The target is a GAD-related domain-containing protein from Eubacteriales.

Target sequence: MNTVALQDFQSYAKVNDNVINKFKNKISKTLLKIWQNYGLGTFMNGYIKVINPDDYQSIIDNTYFPYKDAVPIFVTAFGDIITLESGEYISIMYFRYGKCELMLKDFDFF

Starting minibinder sequence: SERLERFRFLLEVYLAILKAHPDMSAEEGIELFRKLVNSLGLSKEEARRLFESLMDDAVENLGMTLEQRAEWKKKVEEMVN

Structure prediction before any mutation:
């Protein structure tokens, strides 16, 4: 069975069990597998960083978000913070205008 | 397909990034797409199919013009060939 492979992942830490238990029902299955198989680190040649949501709480608390249960999961090389709500909705916060945008919930590929 | 569902989450992240950066050039967007394809280990055919699906969605949902779509299509074909 194929899993999500991240061939260029560069790990810097494991996600400890208390973080996994805190967030496992708030994140996607794909992210949980990334946490379990790879941990915290980078992929896409360093463009995406997998972060610990607890490390970004103050930024979330100090900015406007339309969804109160957003879990910060990635940071981009542009400095965007990508969040996940209800385990499925992807939003992005970018500092240029202080905006958060709800992106694709669902779409068919191929 | 079941394979695409496993990649779907990361593809949605990619589309979110494109929407957040509407002034990103086609070259920059294709470079990010190439990085995603490489990270996921997709074949050339898988990358081509994924691109076509994304571009239909981008025209409808991200405000991409047909000229921009044609430019992106040309660059992706160069990348996968």
């Amino acid at each position: 069975m194929n899993t999500v492979a991240l061939q260029d992942f560069q790990s810097y830490a494991k996600v400890n069990d208390n973080v996994i238990n805190k967030f496992k029902n708030k994140i996607s299955k794909t992210l949980l597998k990334i946490w379990q198989n790879y941990g915290l680190g980078t992929f896409m040649n360093g463009y995406i960083k997998v972060i610990n949501p607890d490390d970004y709480q103050s930024i979330i608390d100090n900015t406007y978000f339309p969804y109160k249960d957003a879990v910060p999961i990635f940071v981009t090389a542009f400095g965007d913070i990508i969040t996940l709500e209800s385990g499925e909705y992807i939003s992005i916060m970018y500092f240029r205008y202080g905006k958060c945008e709800l992106m694709l919930k669902d779409f068919d590929f191929f | 397909s079941e394979r695409l569902e496993r990649f779907r989450f990361l593809l949605e992240v990619y589309l979110a990034i494109l929407k957040a950066h509407p002034d990103m050039s086609a070259e920059e967007g294709i470079e990010l797409f190439r990085k995603l394809v490489n990270s996921l280990g997709l074949s050339k055919e898988e990358a081509r199919r994924l691109f076509e699906s994304l571009m239909d969605d981008a025209v409808e949902n991200l405000g991409m013009t047909l000229e921009q779509r044609a430019e992106w299509k040309k660059k992706v074909e160069e990348m996968v060939n």

All structures and outcomes here come from comparing computer predictions, and none is measured.

## Design 1: position 32

Q: Would Leu32→Met make the binder better?

A: Probably not; it looks far worse. Leu32, in binder helix 2, rests against target Tyr47, and with methionine the binder has no reliable predicted placement. The site may need leucine's branched shape rather than a flexible chain. The starting design remains the template.

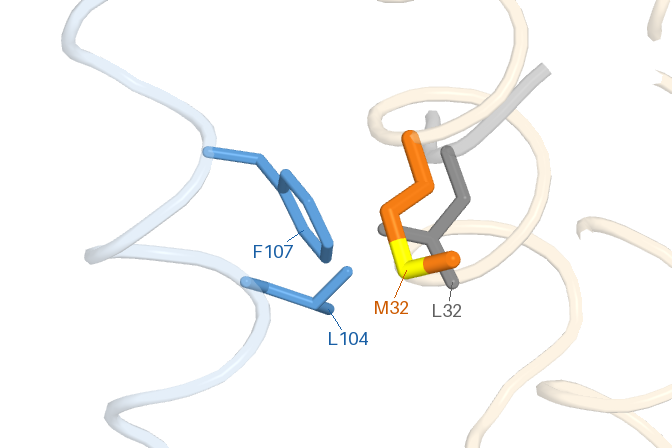
Leu32→Met near target Leu104 and Phe107, with the old binder laid onto the new pose, the old side chain gray, the new one orange and target residues blue. The close-ups each come from a single predicted structure, whose polar contacts are dashed; the text counts only contacts that most of the models share.

## Design 2: position 6

Q: How does Arg6→Leu change affinity for the target?

A: It probably raises it. In binder helix 1, arginine only grazes target Thr30, whereas leucine settles against target Ala5 and Ile34, a nonpolar patch that likely suits it better. Binder Glu2 gains a salt bridge to target Lys33 and binder Ala16 meets target Ile92, though binder Glu12 leaves target Phe107. This design becomes the template.

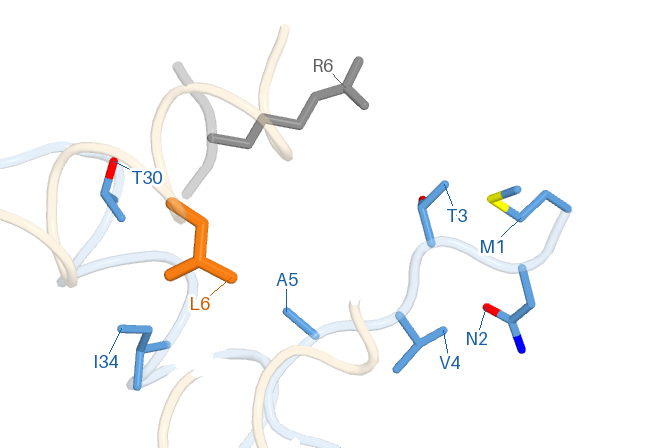
Arg6→Leu with target Ala5, Thr30 and Ile34.

## Design 3: position 20

Q: Would you expect Ala20→Glu to loosen the binder's hold?

A: Yes, the predicted hold loosens. Ala20, at the end of binder helix 1, sits against target Ile92 and Tyr94; glutamate keeps only Ile92. Binder Ile17 and His21 also lose target Thr76 and Phe78, respectively, suggesting that the larger side chain disturbs the local fit. Ala20 stays.

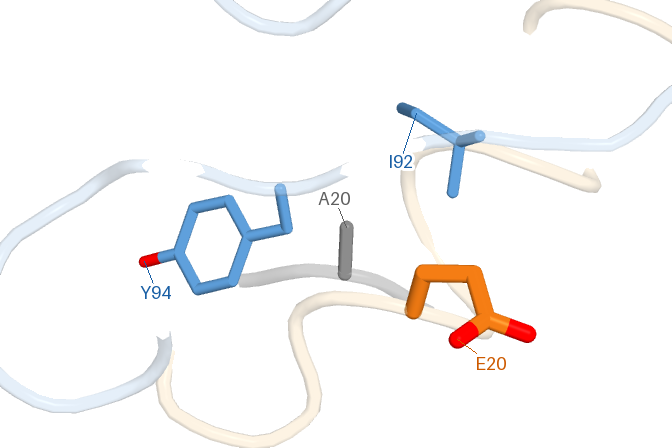
Ala20→Glu beside target Ile92 and Tyr94.

## Design 4: position 9

Q: How does Phe9→Arg change binding?

A: It sharply erodes predicted binding. Phe9, in binder helix 1, nestles among target Thr30, Ile34, Phe74 and Ile90. With arginine, no convincing complex emerges, plausibly because this largely hydrophobic pocket accommodates a charge poorly. The template keeps Phe9.

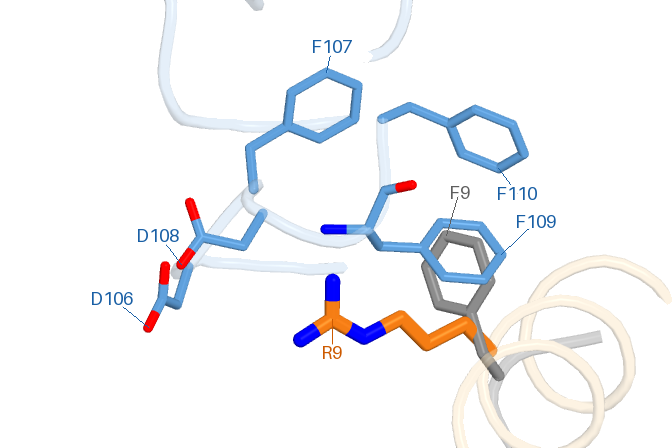
Phe9→Arg with target Asp106 through Phe110, the old binder superimposed on the new pose.

## Design 5: position 21

Q: Is the His21→Arg variant worth pursuing for binding?

A: Not for binding, which is predicted to stay about the same. His21, in a binder loop, touches target Phe78 and hydrogen-bonds to target Asp80. Arginine keeps the Phe78 contact and forms a salt bridge with Asp80, apparently an even trade. His21 stays.

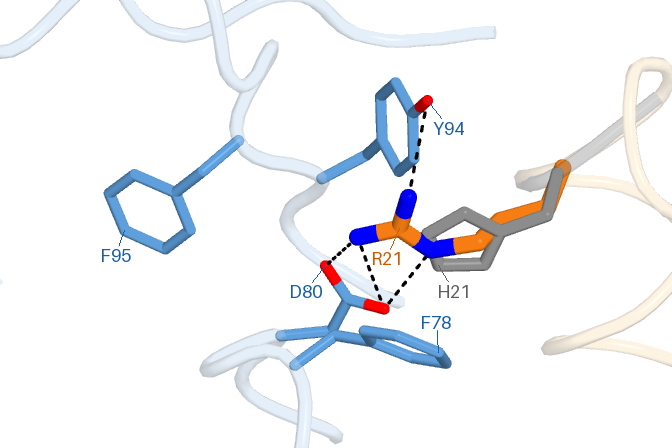
His21→Arg near target Phe78 and Asp80.

## Design 6: position 57

Q: Is Asp57→Tyr affinity-enhancing, affinity-reducing or affinity-neutral?

A: It is predicted to be affinity-enhancing. Asp57, in binder helix 3, has no consistent partner, but tyrosine reaches target Met103, Leu104 and Phe107. Binder Leu4 and Leu11 also meet target Phe109, with Leu11 touching target Phe107 too. The ring seems to extend the interface over a hydrophobic surface ill suited to aspartate. Tyr57 joins Leu6 in the template.

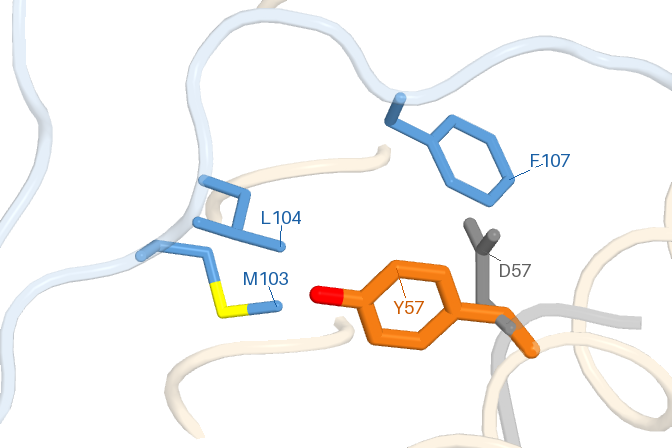
Asp57→Tyr with target Met103, Leu104 and Phe107, the old binder overlaid on the new pose.

## Design 7: position 20

Q: Would Ala20→Phe make the binder better?

A: Probably not; it looks worse. Phenylalanine keeps alanine's contacts with target Ile92 and Tyr94 and adds target Lys99, while binder Leu6 and Phe9 gain target Thr30 and Leu84, respectively. These contacts do not explain the decline, but since glutamate also fares worse, the site may favor a small residue. Ala20 stays.

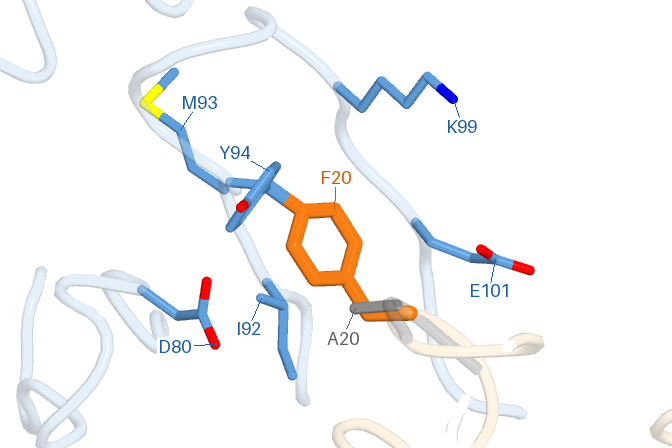
Ala20→Phe among target Ile92, Tyr94 and Lys99.

## Design 8: position 19

Q: How does Lys19→Phe change affinity for the target?

A: It probably leaves it unchanged. Lys19, in binder helix 1, forms a salt bridge with target Glu101; phenylalanine instead lies against target Met103, Lys105 and Phe107. Among other shifts, target Phe109 gains binder Tyr57 but loses binder Leu4 and Leu11. Gains and losses may cancel, and the template keeps Lys19.

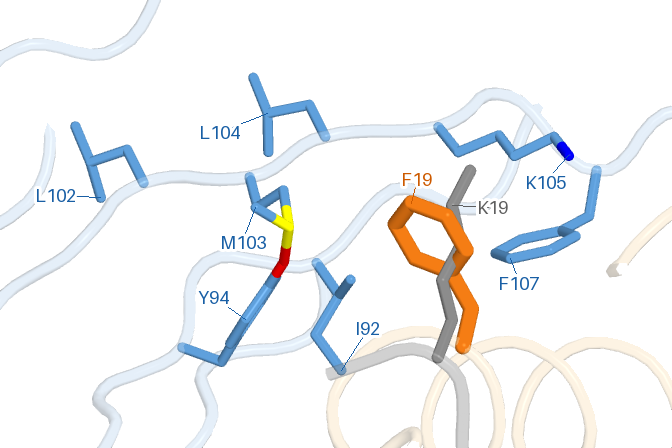
Lys19→Phe beside target Met103, Lys105 and Phe107.

## Design 9: position 11

Q: Would you expect Leu11→Gly to loosen the binder's hold?

A: No, the modelled hold tightens. Leu11, in binder helix 1, contacts target Phe107 and Phe109, while glycine only brushes Phe107. However, binder Leu50 and Ser53 now reach that ring, although binder Val13 loses target Ile90. Removing the side chain may give target Phe107 room to settle against binder helix 3. Gly11 enters the template.

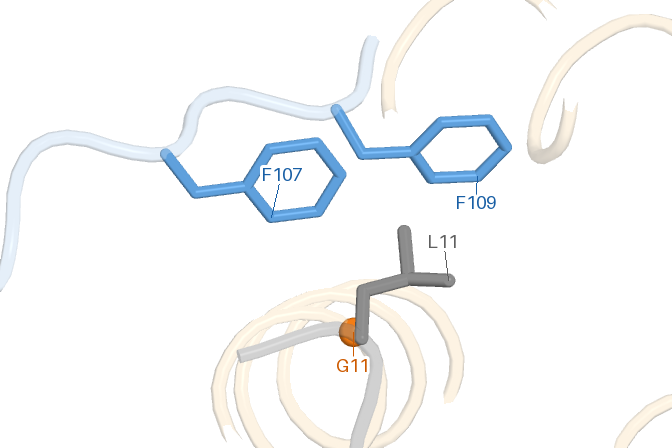
Leu11→Gly with target Phe107 and Phe109.

## Design 10: position 50

Q: Briefly, how does Leu50→Phe change binding?

A: It leaves predicted binding much as it is. At this site in binder helix 3, either residue touches target Phe107 and Phe109, so leucine appears sufficient. A new hydrogen bond from binder Ser39 to the backbone of target Met44 brings no evident benefit. Leu50 stays.

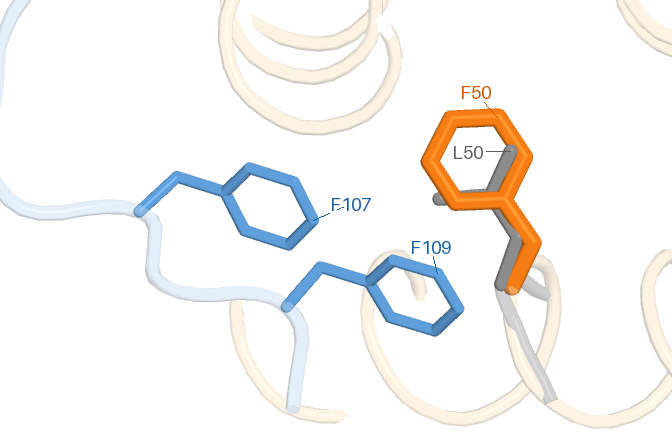
Leu50→Phe near target Phe107 and Phe109.

## Design 11: position 19

Q: Is the Lys19→Leu variant worth pursuing for binding?

A: Not for binding; the prediction hardly moves. Leucine still touches target Glu101 but gives up lysine's hydrogen bond to the backbone of target Leu102, and binder Glu12 loses target Lys105. Together with the phenylalanine result, this suggests that binder Lys19's polar contacts are dispensable. The template is unchanged.

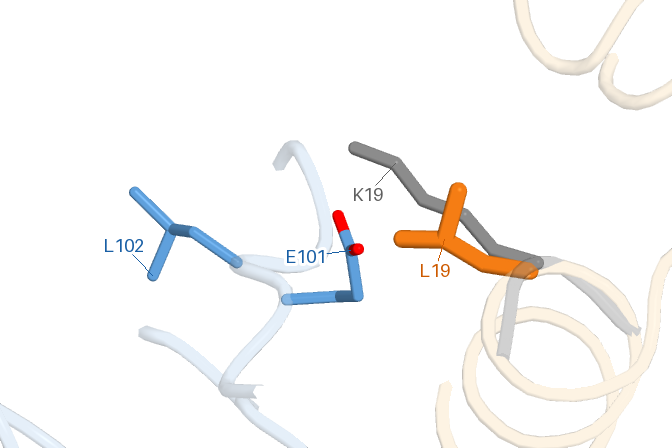
Lys19→Leu beside target Glu101 and Leu102.

## Design 12: position 53

Q: Does Ser53→Glu count as affinity-enhancing, affinity-reducing or affinity-neutral?

A: Affinity-neutral, as computed. Ser53, in binder helix 3, touches target Phe107, while glutamate meets target Phe109 instead. Binder Leu4 and Phe7 lose that same Phe109, and binder Glu12 loses target Lys105. Packing seems to rearrange without net benefit, and Ser53 stays.

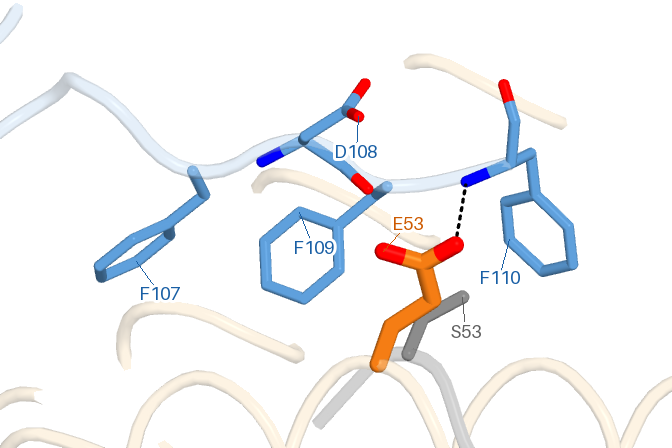
Ser53→Glu with target Phe107 through Phe110.

## Design 13: position 21

Q: Would His21→Tyr make the binder better?

A: Probably not; it looks unchanged. Tyrosine preserves the binder loop's hydrogen bond to target Asp80 and also leans on target Asp80 and Arg96, with mixed gains and losses elsewhere. Histidine, arginine and tyrosine all offer Asp80 a polar partner, which may explain their similar results. The template keeps His21.

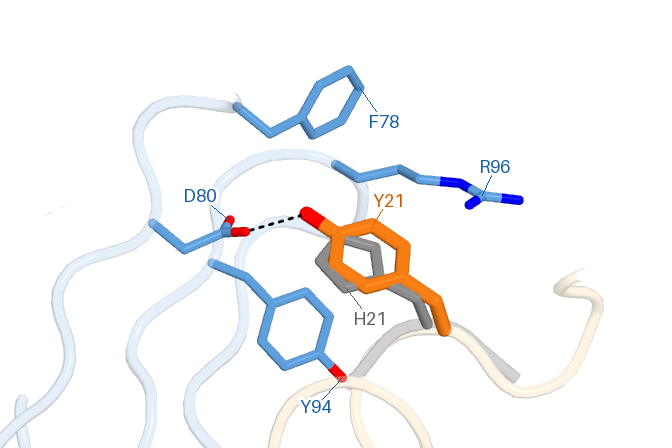
His21→Tyr near target Phe78, Asp80 and Arg96.

## Design 14: position 35

Q: How does Lys35→Leu change affinity for the target?

A: It probably makes little difference. Both side chains lie against target Met44 and Asn45 from binder helix 2, although binder Glu12 loses target Lys105. The contact at position 35 likely relies on lysine's hydrocarbon stem more than its charge. Lys35 stays.

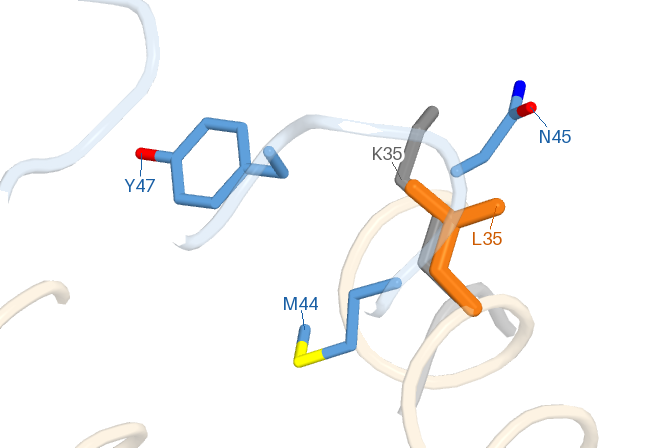
Lys35→Leu beside target Met44, Asn45 and Tyr47.

## Design 15: position 2

Q: Would you expect Glu2→Gln to loosen the binder's hold?

A: No, the predicted hold is about the same. At the start of binder helix 1, glutamine still touches target Lys33 but loses glutamate's salt bridge to it. Such bridges often contribute little when water competes for the charges, which may apply here. Glu2 stays.

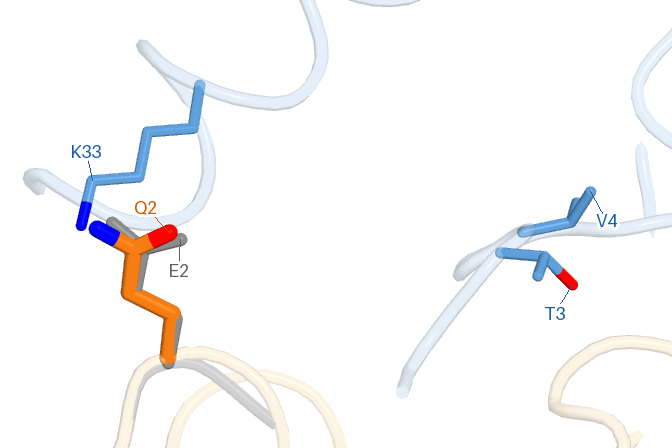
Glu2→Gln with target Thr3, Val4 and Lys33.

## Design 16: position 12

Q: In short, how does Glu12→Lys change binding?

A: It leaves modelled binding about as it is. In binder helix 1, lysine keeps glutamate's contact with target Phe107 and trades target Lys105 for Ile90. Binder Val13 gains target Ile82 and Ile90, while binder Leu50 and Ser53 lose target Phe107. These shifts may offset each other, and the template keeps Glu12.

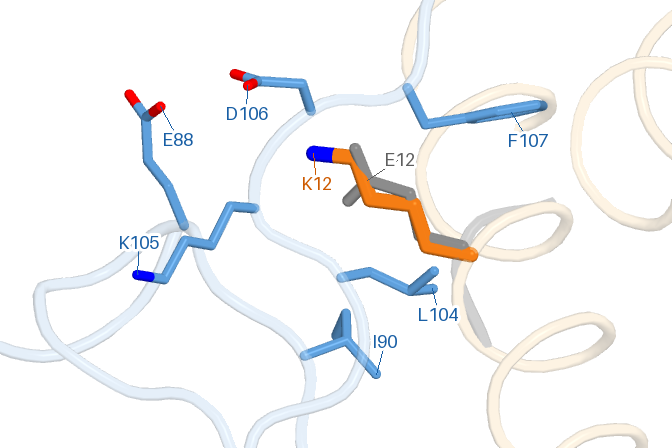
Glu12→Lys among target Ile90, Lys105 and Phe107.

## What the predictions favor

The best design is Arg6→Leu + Leu11→Gly + Asp57→Tyr. It ranks far above the start, and its interface is predicted with confidence.

Final sequence: SERLELFRFLGEVYLAILKAHPDMSAEEGIELFRKLVNSLGLSKEEARRLFESLMDYAVENLGMTLEQRAEWKKKVEEMVN

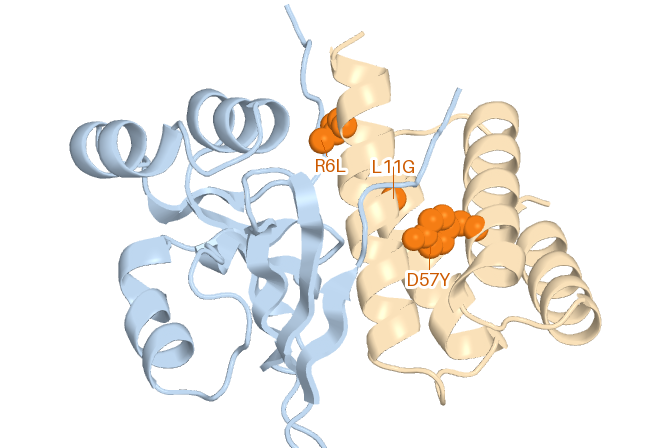
The whole final complex, with the target pale blue, the binder pale orange and the side chains that differ from the start as orange spheres.

The predictions favor a broad hydrophobic face on binder helix 1: leucine at 6 against target Ala5 and Ile34, phenylalanine at 9 beside target Phe74 and Ile90, and a small alanine at 20 against target Ile92 and Tyr94. In binder helix 2, they favor leucine at 32 against target Met44 and Tyr47. Around target Phe107, they favor tyrosine at binder position 57, with glycine at 11 apparently leaving room for helix 3.

The binder's other tested positions are more forgiving. Position 21 accepts several polar partners for target Asp80, and the mutations tried at 2, 12, 19, 35, 50 and 53 make little predicted difference. The binder changes to avoid, by these predictions, are arginine at 9, methionine at 32 and larger side chains at 20, whether acidic or aromatic.